# Substitutions in a minibinder against a phage tail assembly chaperone

The target was the phage tail assembly chaperone protein (E, or 41 or 14) of Halodesulfovibrio aestuarii.

Target sequence: MSEPTVNEITLIKPITVDGETISTVSMREAIVSDHLEAADMAGPNASNARYEACLLSQLTDIPFGVFVKMPEANYFKLMQEYQDMGKSQSAPMISDAPVSSSANNPDND

Starting binder: SLEEALAFVREVLRGVEGAPSEETLEEIARELGEREFERDLEELVRGVRRYQRKGYSRDNVANVVMHVLASLLRQAMRRKRAR

Here is the predicted structure of the unmutated complex.
Amino acid sequence: MSEPTVNEITLIKPITVDGETISTVSMREAIVSDHLEAADMAGPNASNARYEACLLSQLTDIPFGVFVKMPEANYFKLMQEYQDMGKSQSAPMISDAPVSSSANNPDND
Amino acid sequence: SLEEALAFVREVLRGVEGAPSEETLEEIARELGEREFERDLEELVRGVRRYQRKGYSRDNVANVVMHVLASLLRQAMRRKRAR
């Protein structure tokens, strides 16, 4: 009996979702349909950064409105975890994300 | 077919820096199995054609394709290690 790949991730700064403060989220591995749904949600005029935000919001079940307003340290943490899921570095991001530098989070301990 | 889906994907990624090599595509096919890879690629192709009709830019479409292939590679490598 196999279970889907899911990482439990501790956020850098807690967020408030529907009145509840949470410090951890679960992120599942993306399948093809997740990418296609994210592109549909982002729309034809969206930047690559918006597409990626749609994708990560979907994989973590953080409502998009909350996701886009959270501290950027959280975003960088989630992006790093997404990239690290397969333990492979042969699949770099090909878009112009990340948009901001990682000055606030220079090393991931 | 797998060959047709791959040809479509290669055309979308023509000129794209960092696009997976043929060796990488072969590794994905080996570890996922050709039928599963074909199904995944055909789903991607259907999605990409829809985006092209909706006016998604070539760069947005290529980015989606690259993200999907990266996800499939990660899945392939995870399965390789689980064996």

All structures and changes in binding described here were computed, and none was measured.

## Helices 3 and 4 around target Val32 and His35

The first trial, E43Q/V68E/R78H, was predicted to bind far more weakly than the starting design and gave no reliable pose. Originally, binder Glu43 lay against target Val32, binder Val68 against target Val32 and His35, and binder Arg78 made a hydrogen bond to target Thr5 and a salt bridge with Glu29. Burying a carboxylate at position 68 or losing the arginine could each have been costly.

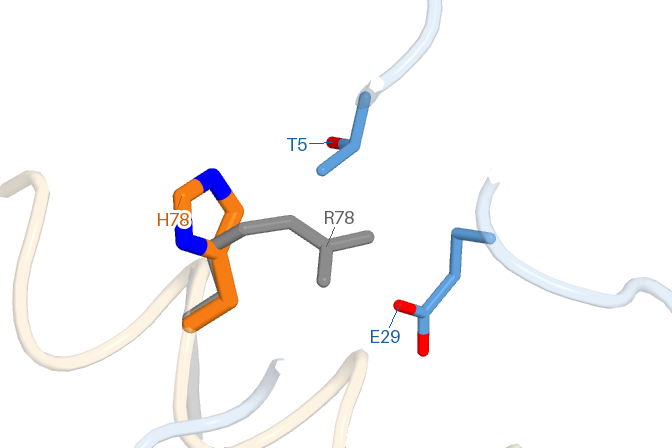
R78H overlaid on the earlier pose near target Thr5 and Glu29, with the old side chain gray, the new one orange and target residues blue. Each close-up shows one of several predicted models, with close polar atoms joined by dashes; the text goes by what most predictions agree on, which may be fewer bonds.

With L72S/M77L/R81H, predicted affinity was essentially unchanged, and the starting design was retained. In a shifted pose, binder Leu77 met target Met93, while position 81 lost target Lys87 and position 72 its marginal contact with target Val32.

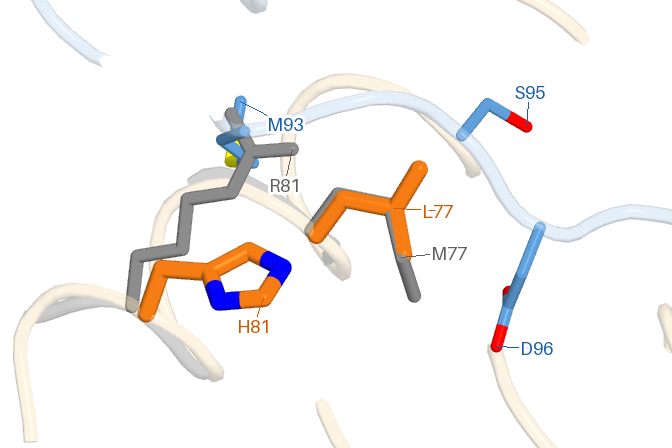
R81H and M77L near target Met93, Ser95 and Asp96, with the old binder overlaid on the new pose.

V9I/V68A was predicted to improve binding and was carried forward. Position 9, in helix 1, had no lasting target contact with either side chain. Binder Ala68 kept target His35 but released Val32, and hydrogen bonds appeared from binder Tyr51 to target Asp40 and from binder His67 to target Tyr82 and, through its backbone, His35. The smaller residue may have let helix 4 settle closer, although it was not tested alone.

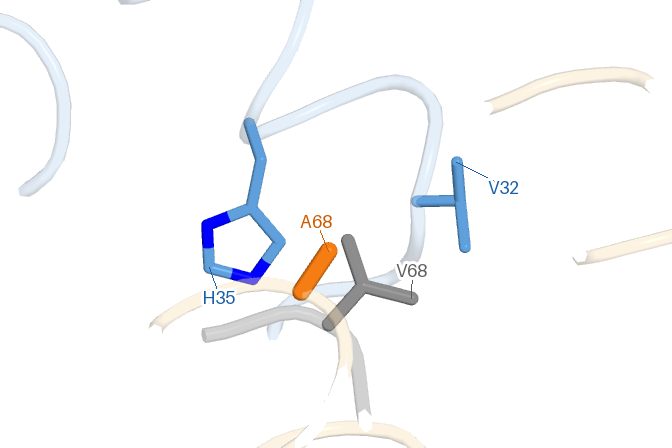
V68A beside target Val32 and His35.

Predicted affinity fell when D40L/A68V/A70Y was applied to this new design. Binder Leu40 and Val68 both rested on target Val32, while binder Tyr70 found no stable partner. The hydrogen bonds recently gained with target Asp40 and His35 disappeared, consistent with valine holding the helix away.

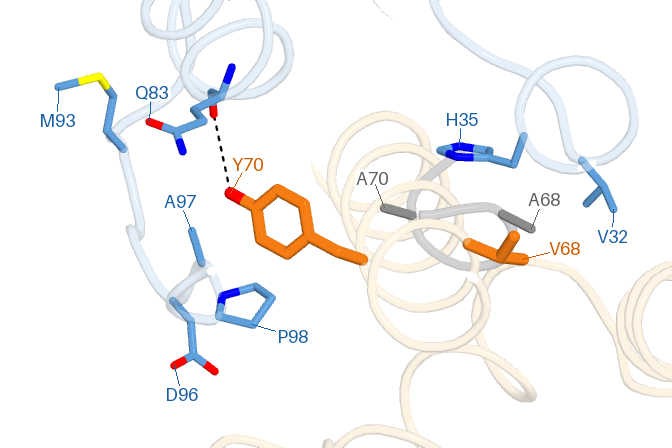
A70Y and A68V, with target residues including Val32, His35 and Met93.

T24L/N63D/A68P was predicted to impair binding severely, leaving no dependable model of the complex. Binder Thr24 had been outside the interface, whereas Asn63 had hydrogen-bonded to target Asn48. Proline, which lacks an amide hydrogen, may have distorted helix 4 where it met target His35.

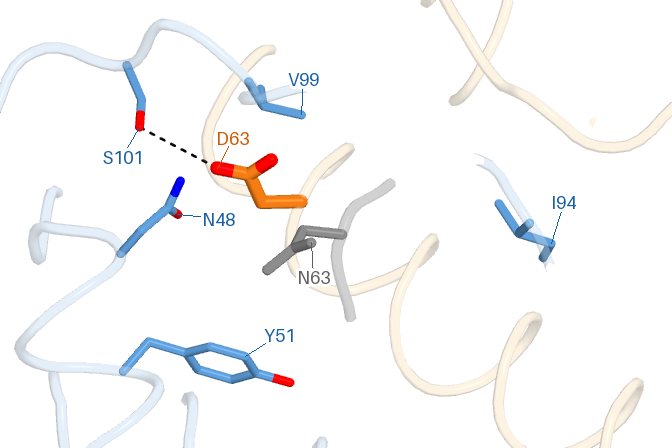
N63D, with target residues including Asn48 and Tyr51.

For L44S/S71Q/R81V, predicted affinity dropped sharply, and the binder could not be placed with confidence. Binder Leu44 had covered target Val32, and binder Ser71 had hydrogen-bonded to target His35; position 81 was peripheral. Serine offers little nonpolar surface in place of leucine, and glutamine was perhaps too long for the site beside the histidine.

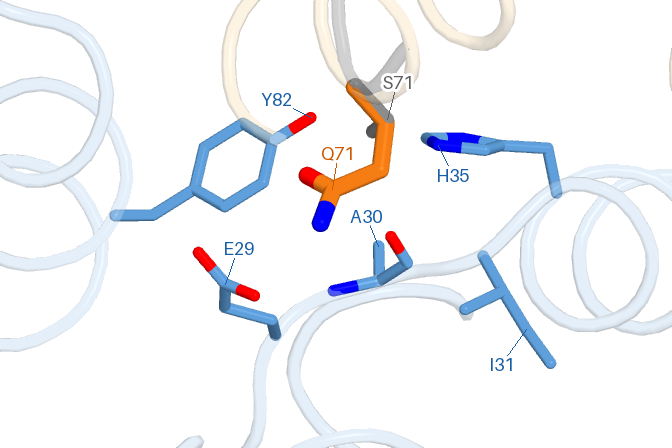
S71Q overlaid on the earlier pose, with target residues including Ile31, His35 and Tyr82.

The T24E/M66N/A70F variant was predicted to bind more tightly and became the best design so far. None of the new residues held a steady contact with the target, and binder Ala70 had only grazed target Gln89, so the contacts did not explain the gain.

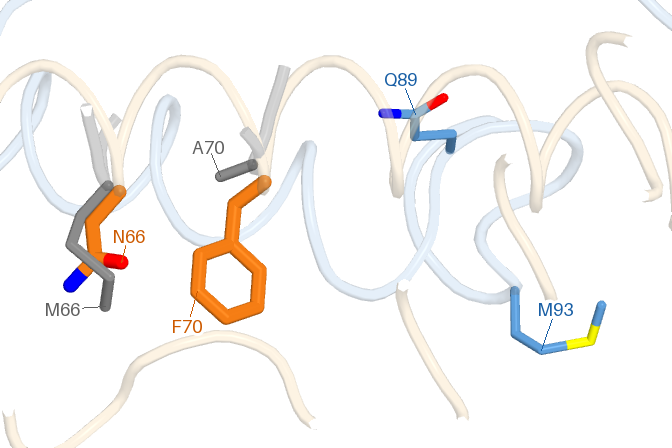
A70F and M66N near target Gln89 and Met93.

## Helix 3 and target Leu36, Ala39 and Asp40

R35E/Y51F/L73Y made little difference to predicted binding and was not kept. Binder Phe51 preserved the ring's packing against target Leu36, Ala39 and Asp40, but without a hydroxyl it lost the hydrogen bonds to Asp40 and the Leu36 backbone. The pose shifted, and binder Lys54 formed a possibly compensating salt bridge with target Asp40. Binder positions 35 and 73 stayed out of regular contact.

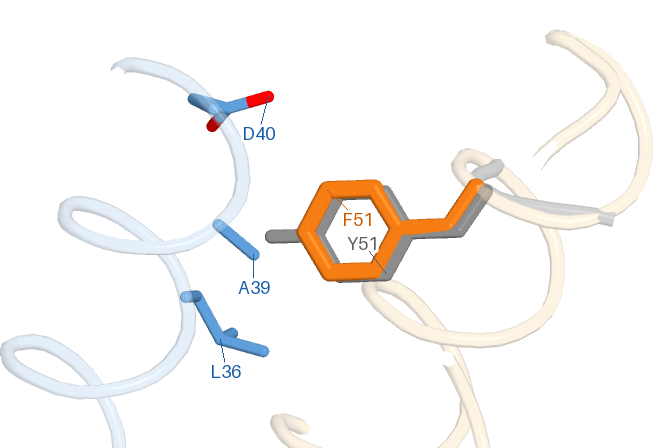
Y51F beside target Leu36, Ala39 and Asp40, with the old binder overlaid on the new pose.

Y51V/R81L was predicted to bind much more weakly. Binder Val51 scarcely reached target Asp40, and position 81 lost only a faint contact with target Gln89. Since the salt bridge from binder Lys54 appeared here too, the likeliest cause was the loss of the ring that had spanned this patch.

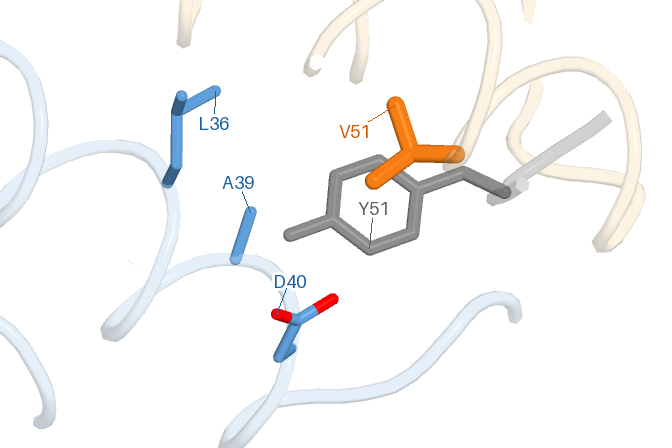
Y51V beside target Leu36, Ala39 and Asp40.

E43D/R50W/R78Y produced a large fall in predicted affinity and no trustworthy pose. Binder Glu43 had touched target Val32 and Leu36, binder Arg50 had paired with target Asp40, and binder Arg78 had hydrogen-bonded to target Thr5. Uncharged aromatic rings were probably poor replacements for flexible cations at these polar sites.

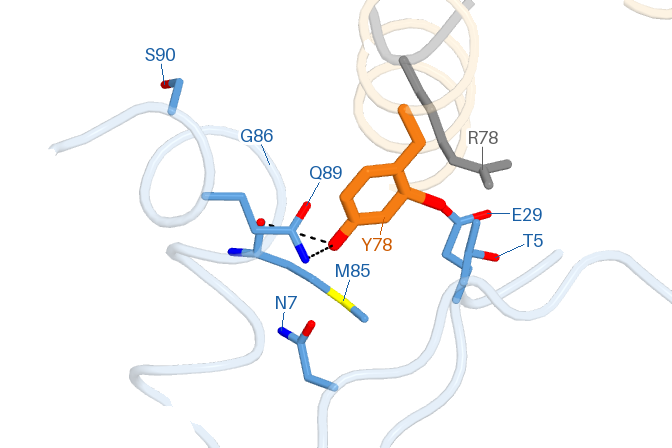
R78Y, with target residues including Thr5, Glu29 and Gln89.

When Y51F/L73Y was tried without R35E, predicted affinity again held level, and the pair was set aside. As before, binder Phe51 retained the packing and gave up the hydrogen bonds, while binder Lys54 engaged target Asp40. The hydroxyl thus appeared dispensable.

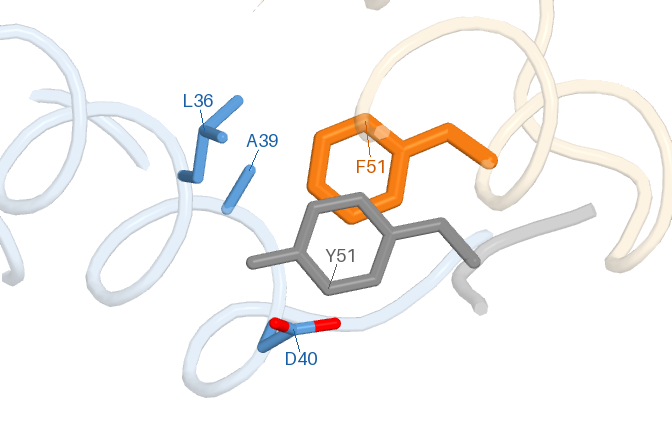
Y51F with target Leu36, Ala39 and Asp40.

## The central face of helix 4 and its flanks

V64W/H67W/A68L was predicted to impair binding greatly, and no pose was well defined. Binder Val64 had nestled among target His35, Ala39 and Tyr51, while binder His67 had lain against target Tyr51 and hydrogen-bonded to Glu52 and Tyr82. Enlarging both, together with binder Ala68, probably overfilled a closely fitted surface.

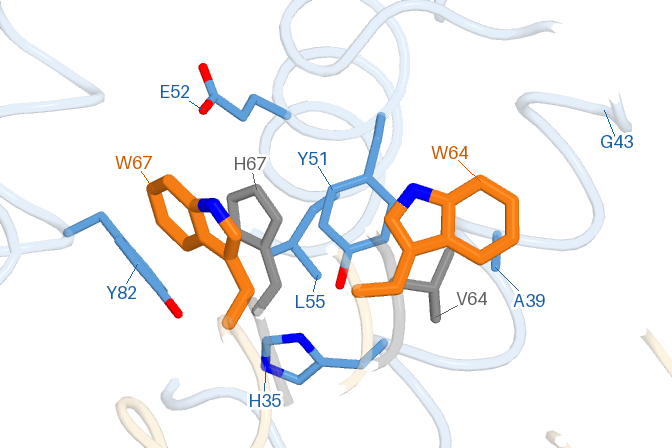
H67W and V64W, with target residues including His35, Tyr51, Glu52 and Tyr82.

Predicted binding stayed about the same with N63R/R74G, which was not adopted. Binder Arg63 kept target Asn48, reached target Tyr51 and hydrogen-bonded to the backbone of target Ala46. Binder Gly74 lost the arginine's hydrogen bond to target Tyr82 and most of its packing on Met85 and Gly86, and binder His67 parted from target Glu52. Gains and losses may have cancelled.

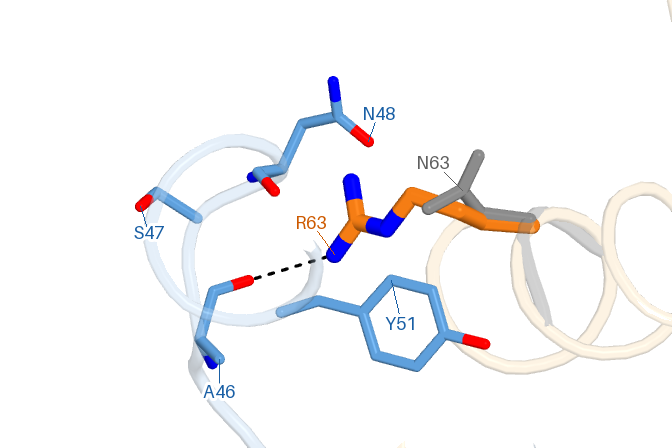
N63R near target Ala46, Asn48 and Tyr51, with the old binder overlaid on the new pose.

With Y51F/Q75A/A82E, predicted affinity rose, and all three substitutions were carried forward. Binder Phe51 and Lys54 behaved as before, Ala75 only brushed target Glu29, and binder Glu82 had no lasting partner. Because Y51F had been neutral in other combinations, the helix 4 substitutions may have contributed, although their contacts did not show how.

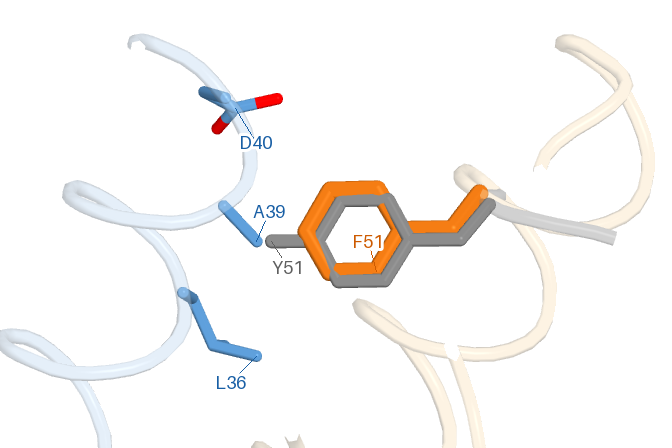
Y51F against target Leu36, Ala39 and Asp40.

## Helix 4 from target His35 to Thr5 and Glu29

E24Q/E43A/R78N was predicted to bind more weakly than the best design so far. Binder Arg78 had hydrogen-bonded to target Thr5, formed a salt bridge with Glu29 and leaned on Gln89; the shorter, neutral asparagine offered only a hydrogen bond to Glu29. Binder Ala43 also lost target Val32, which may have added to the cost, while position 24 remained outside the interface.

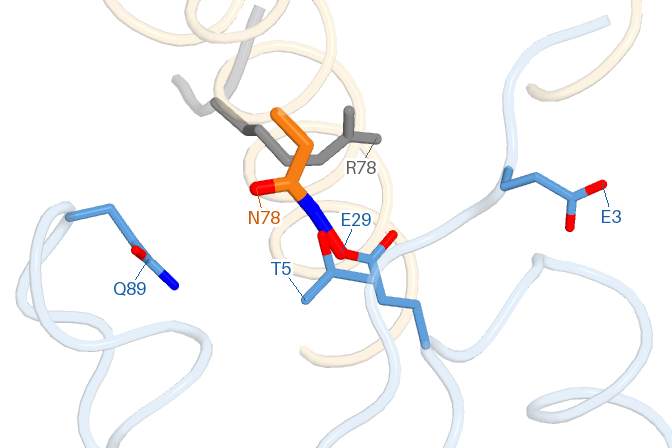
R78N near target Glu3, Thr5, Glu29 and Gln89.

E23H/V64L/R78E lowered predicted affinity and shifted the pose. Binder Leu64 kept the valine's partners and His23 made no steady contact, but Glu78 placed a negative charge near target Glu29. Repulsion and the loss of the arginine's contacts plausibly outweighed a new salt bridge from binder Arg74 to that same target glutamate.

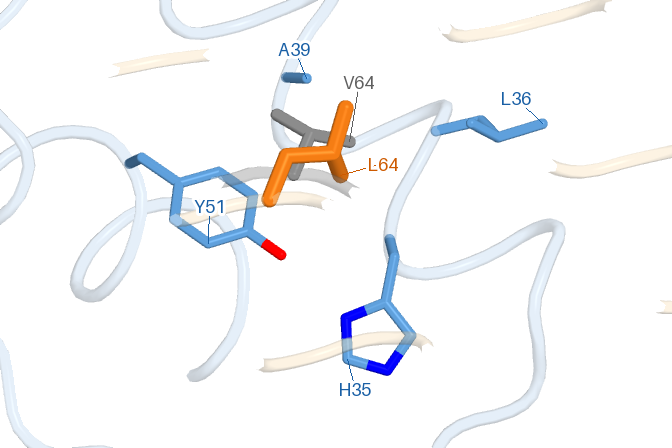
V64L among target His35, Leu36, Ala39 and Tyr51.

For A68Q/L73S, predicted affinity fell steeply, and no credible pose emerged. Binder Leu73 had lacked a regular partner, whereas Ala68 had sat directly against target His35. Crowding by glutamine would fit the other variants at position 68, although serine might also have destabilized the helix.

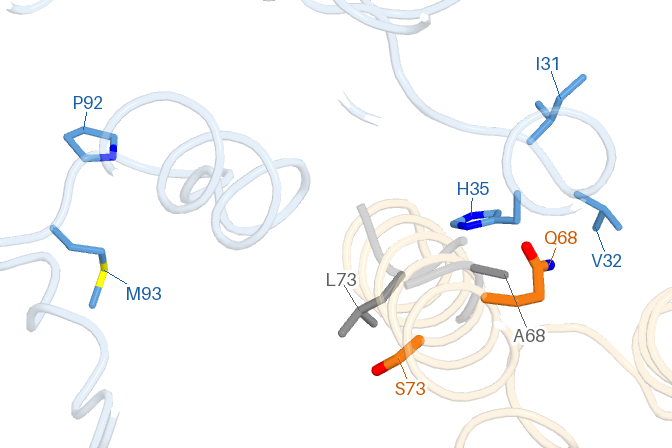
A68Q and L73S, with target residues including Val32, His35 and Pro92.

L73F/R78N/R79K was predicted to impair binding. Binder Phe73 merely skimmed target Pro92, position 79 stayed uninvolved, and binder Asn78 hardly reached target Glu29. Binder Arg74 again took over the salt bridge, apparently without replacing all that Arg78 had supplied.

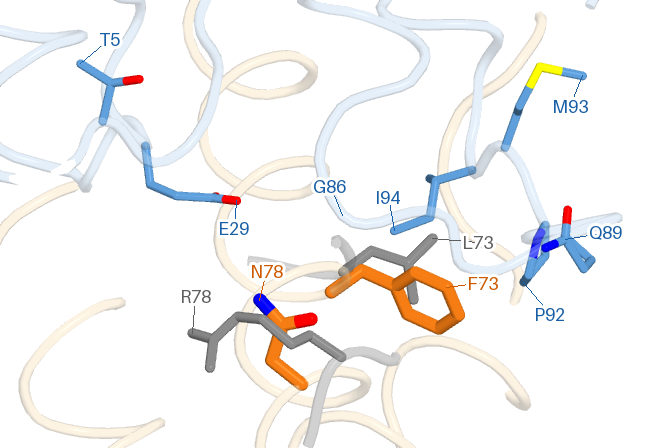
R78N and L73F, with target residues including Thr5, Glu29, Gln89 and Pro92.

## The interface as a whole

The best design overall carried V9I/T24E/Y51F/M66N/V68A/A70F/Q75A/A82E. It was predicted to bind far more tightly than the starting design, through a confidently modelled interface.

Final binder: SLEEALAFIREVLRGVEGAPSEEELEEIARELGEREFERDLEELVRGVRRFQRKGYSRDNVANVVNHALFSLLRAAMRRKRER

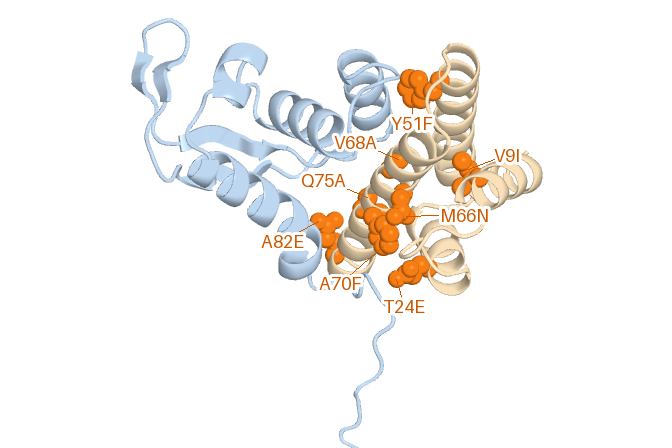
The final complex, with the target pale blue, the binder pale orange and side chains that differ from the start as orange spheres.

The predictions favored a binder whose helix 4 presented small residues, Ala68 and Ser71, to target His35. Beside these, the modestly sized, nonpolar Val64 met target Ala39 and Tyr51, and binder His67 hydrogen-bonded to target Glu52 and Tyr82. Farther along, they favored a long, positive arginine at position 78 for target Thr5 and Glu29. On helix 3, the preferred arrangement was an aromatic ring at position 51 across target Leu36, Ala39 and Asp40, with binder Arg50 and Lys54 pairing with that aspartate and binder Glu43 and Leu44 covering target Val32.

Predicted binding suffered in variants with anything larger than alanine at binder position 68, tryptophans at 64 and 67, glutamine at 71, valine at 51, or any tested replacement of Arg78. Because substitutions were made in groups, these preferences remained inferences, best supported at the repeatedly varied positions 51, 68 and 78.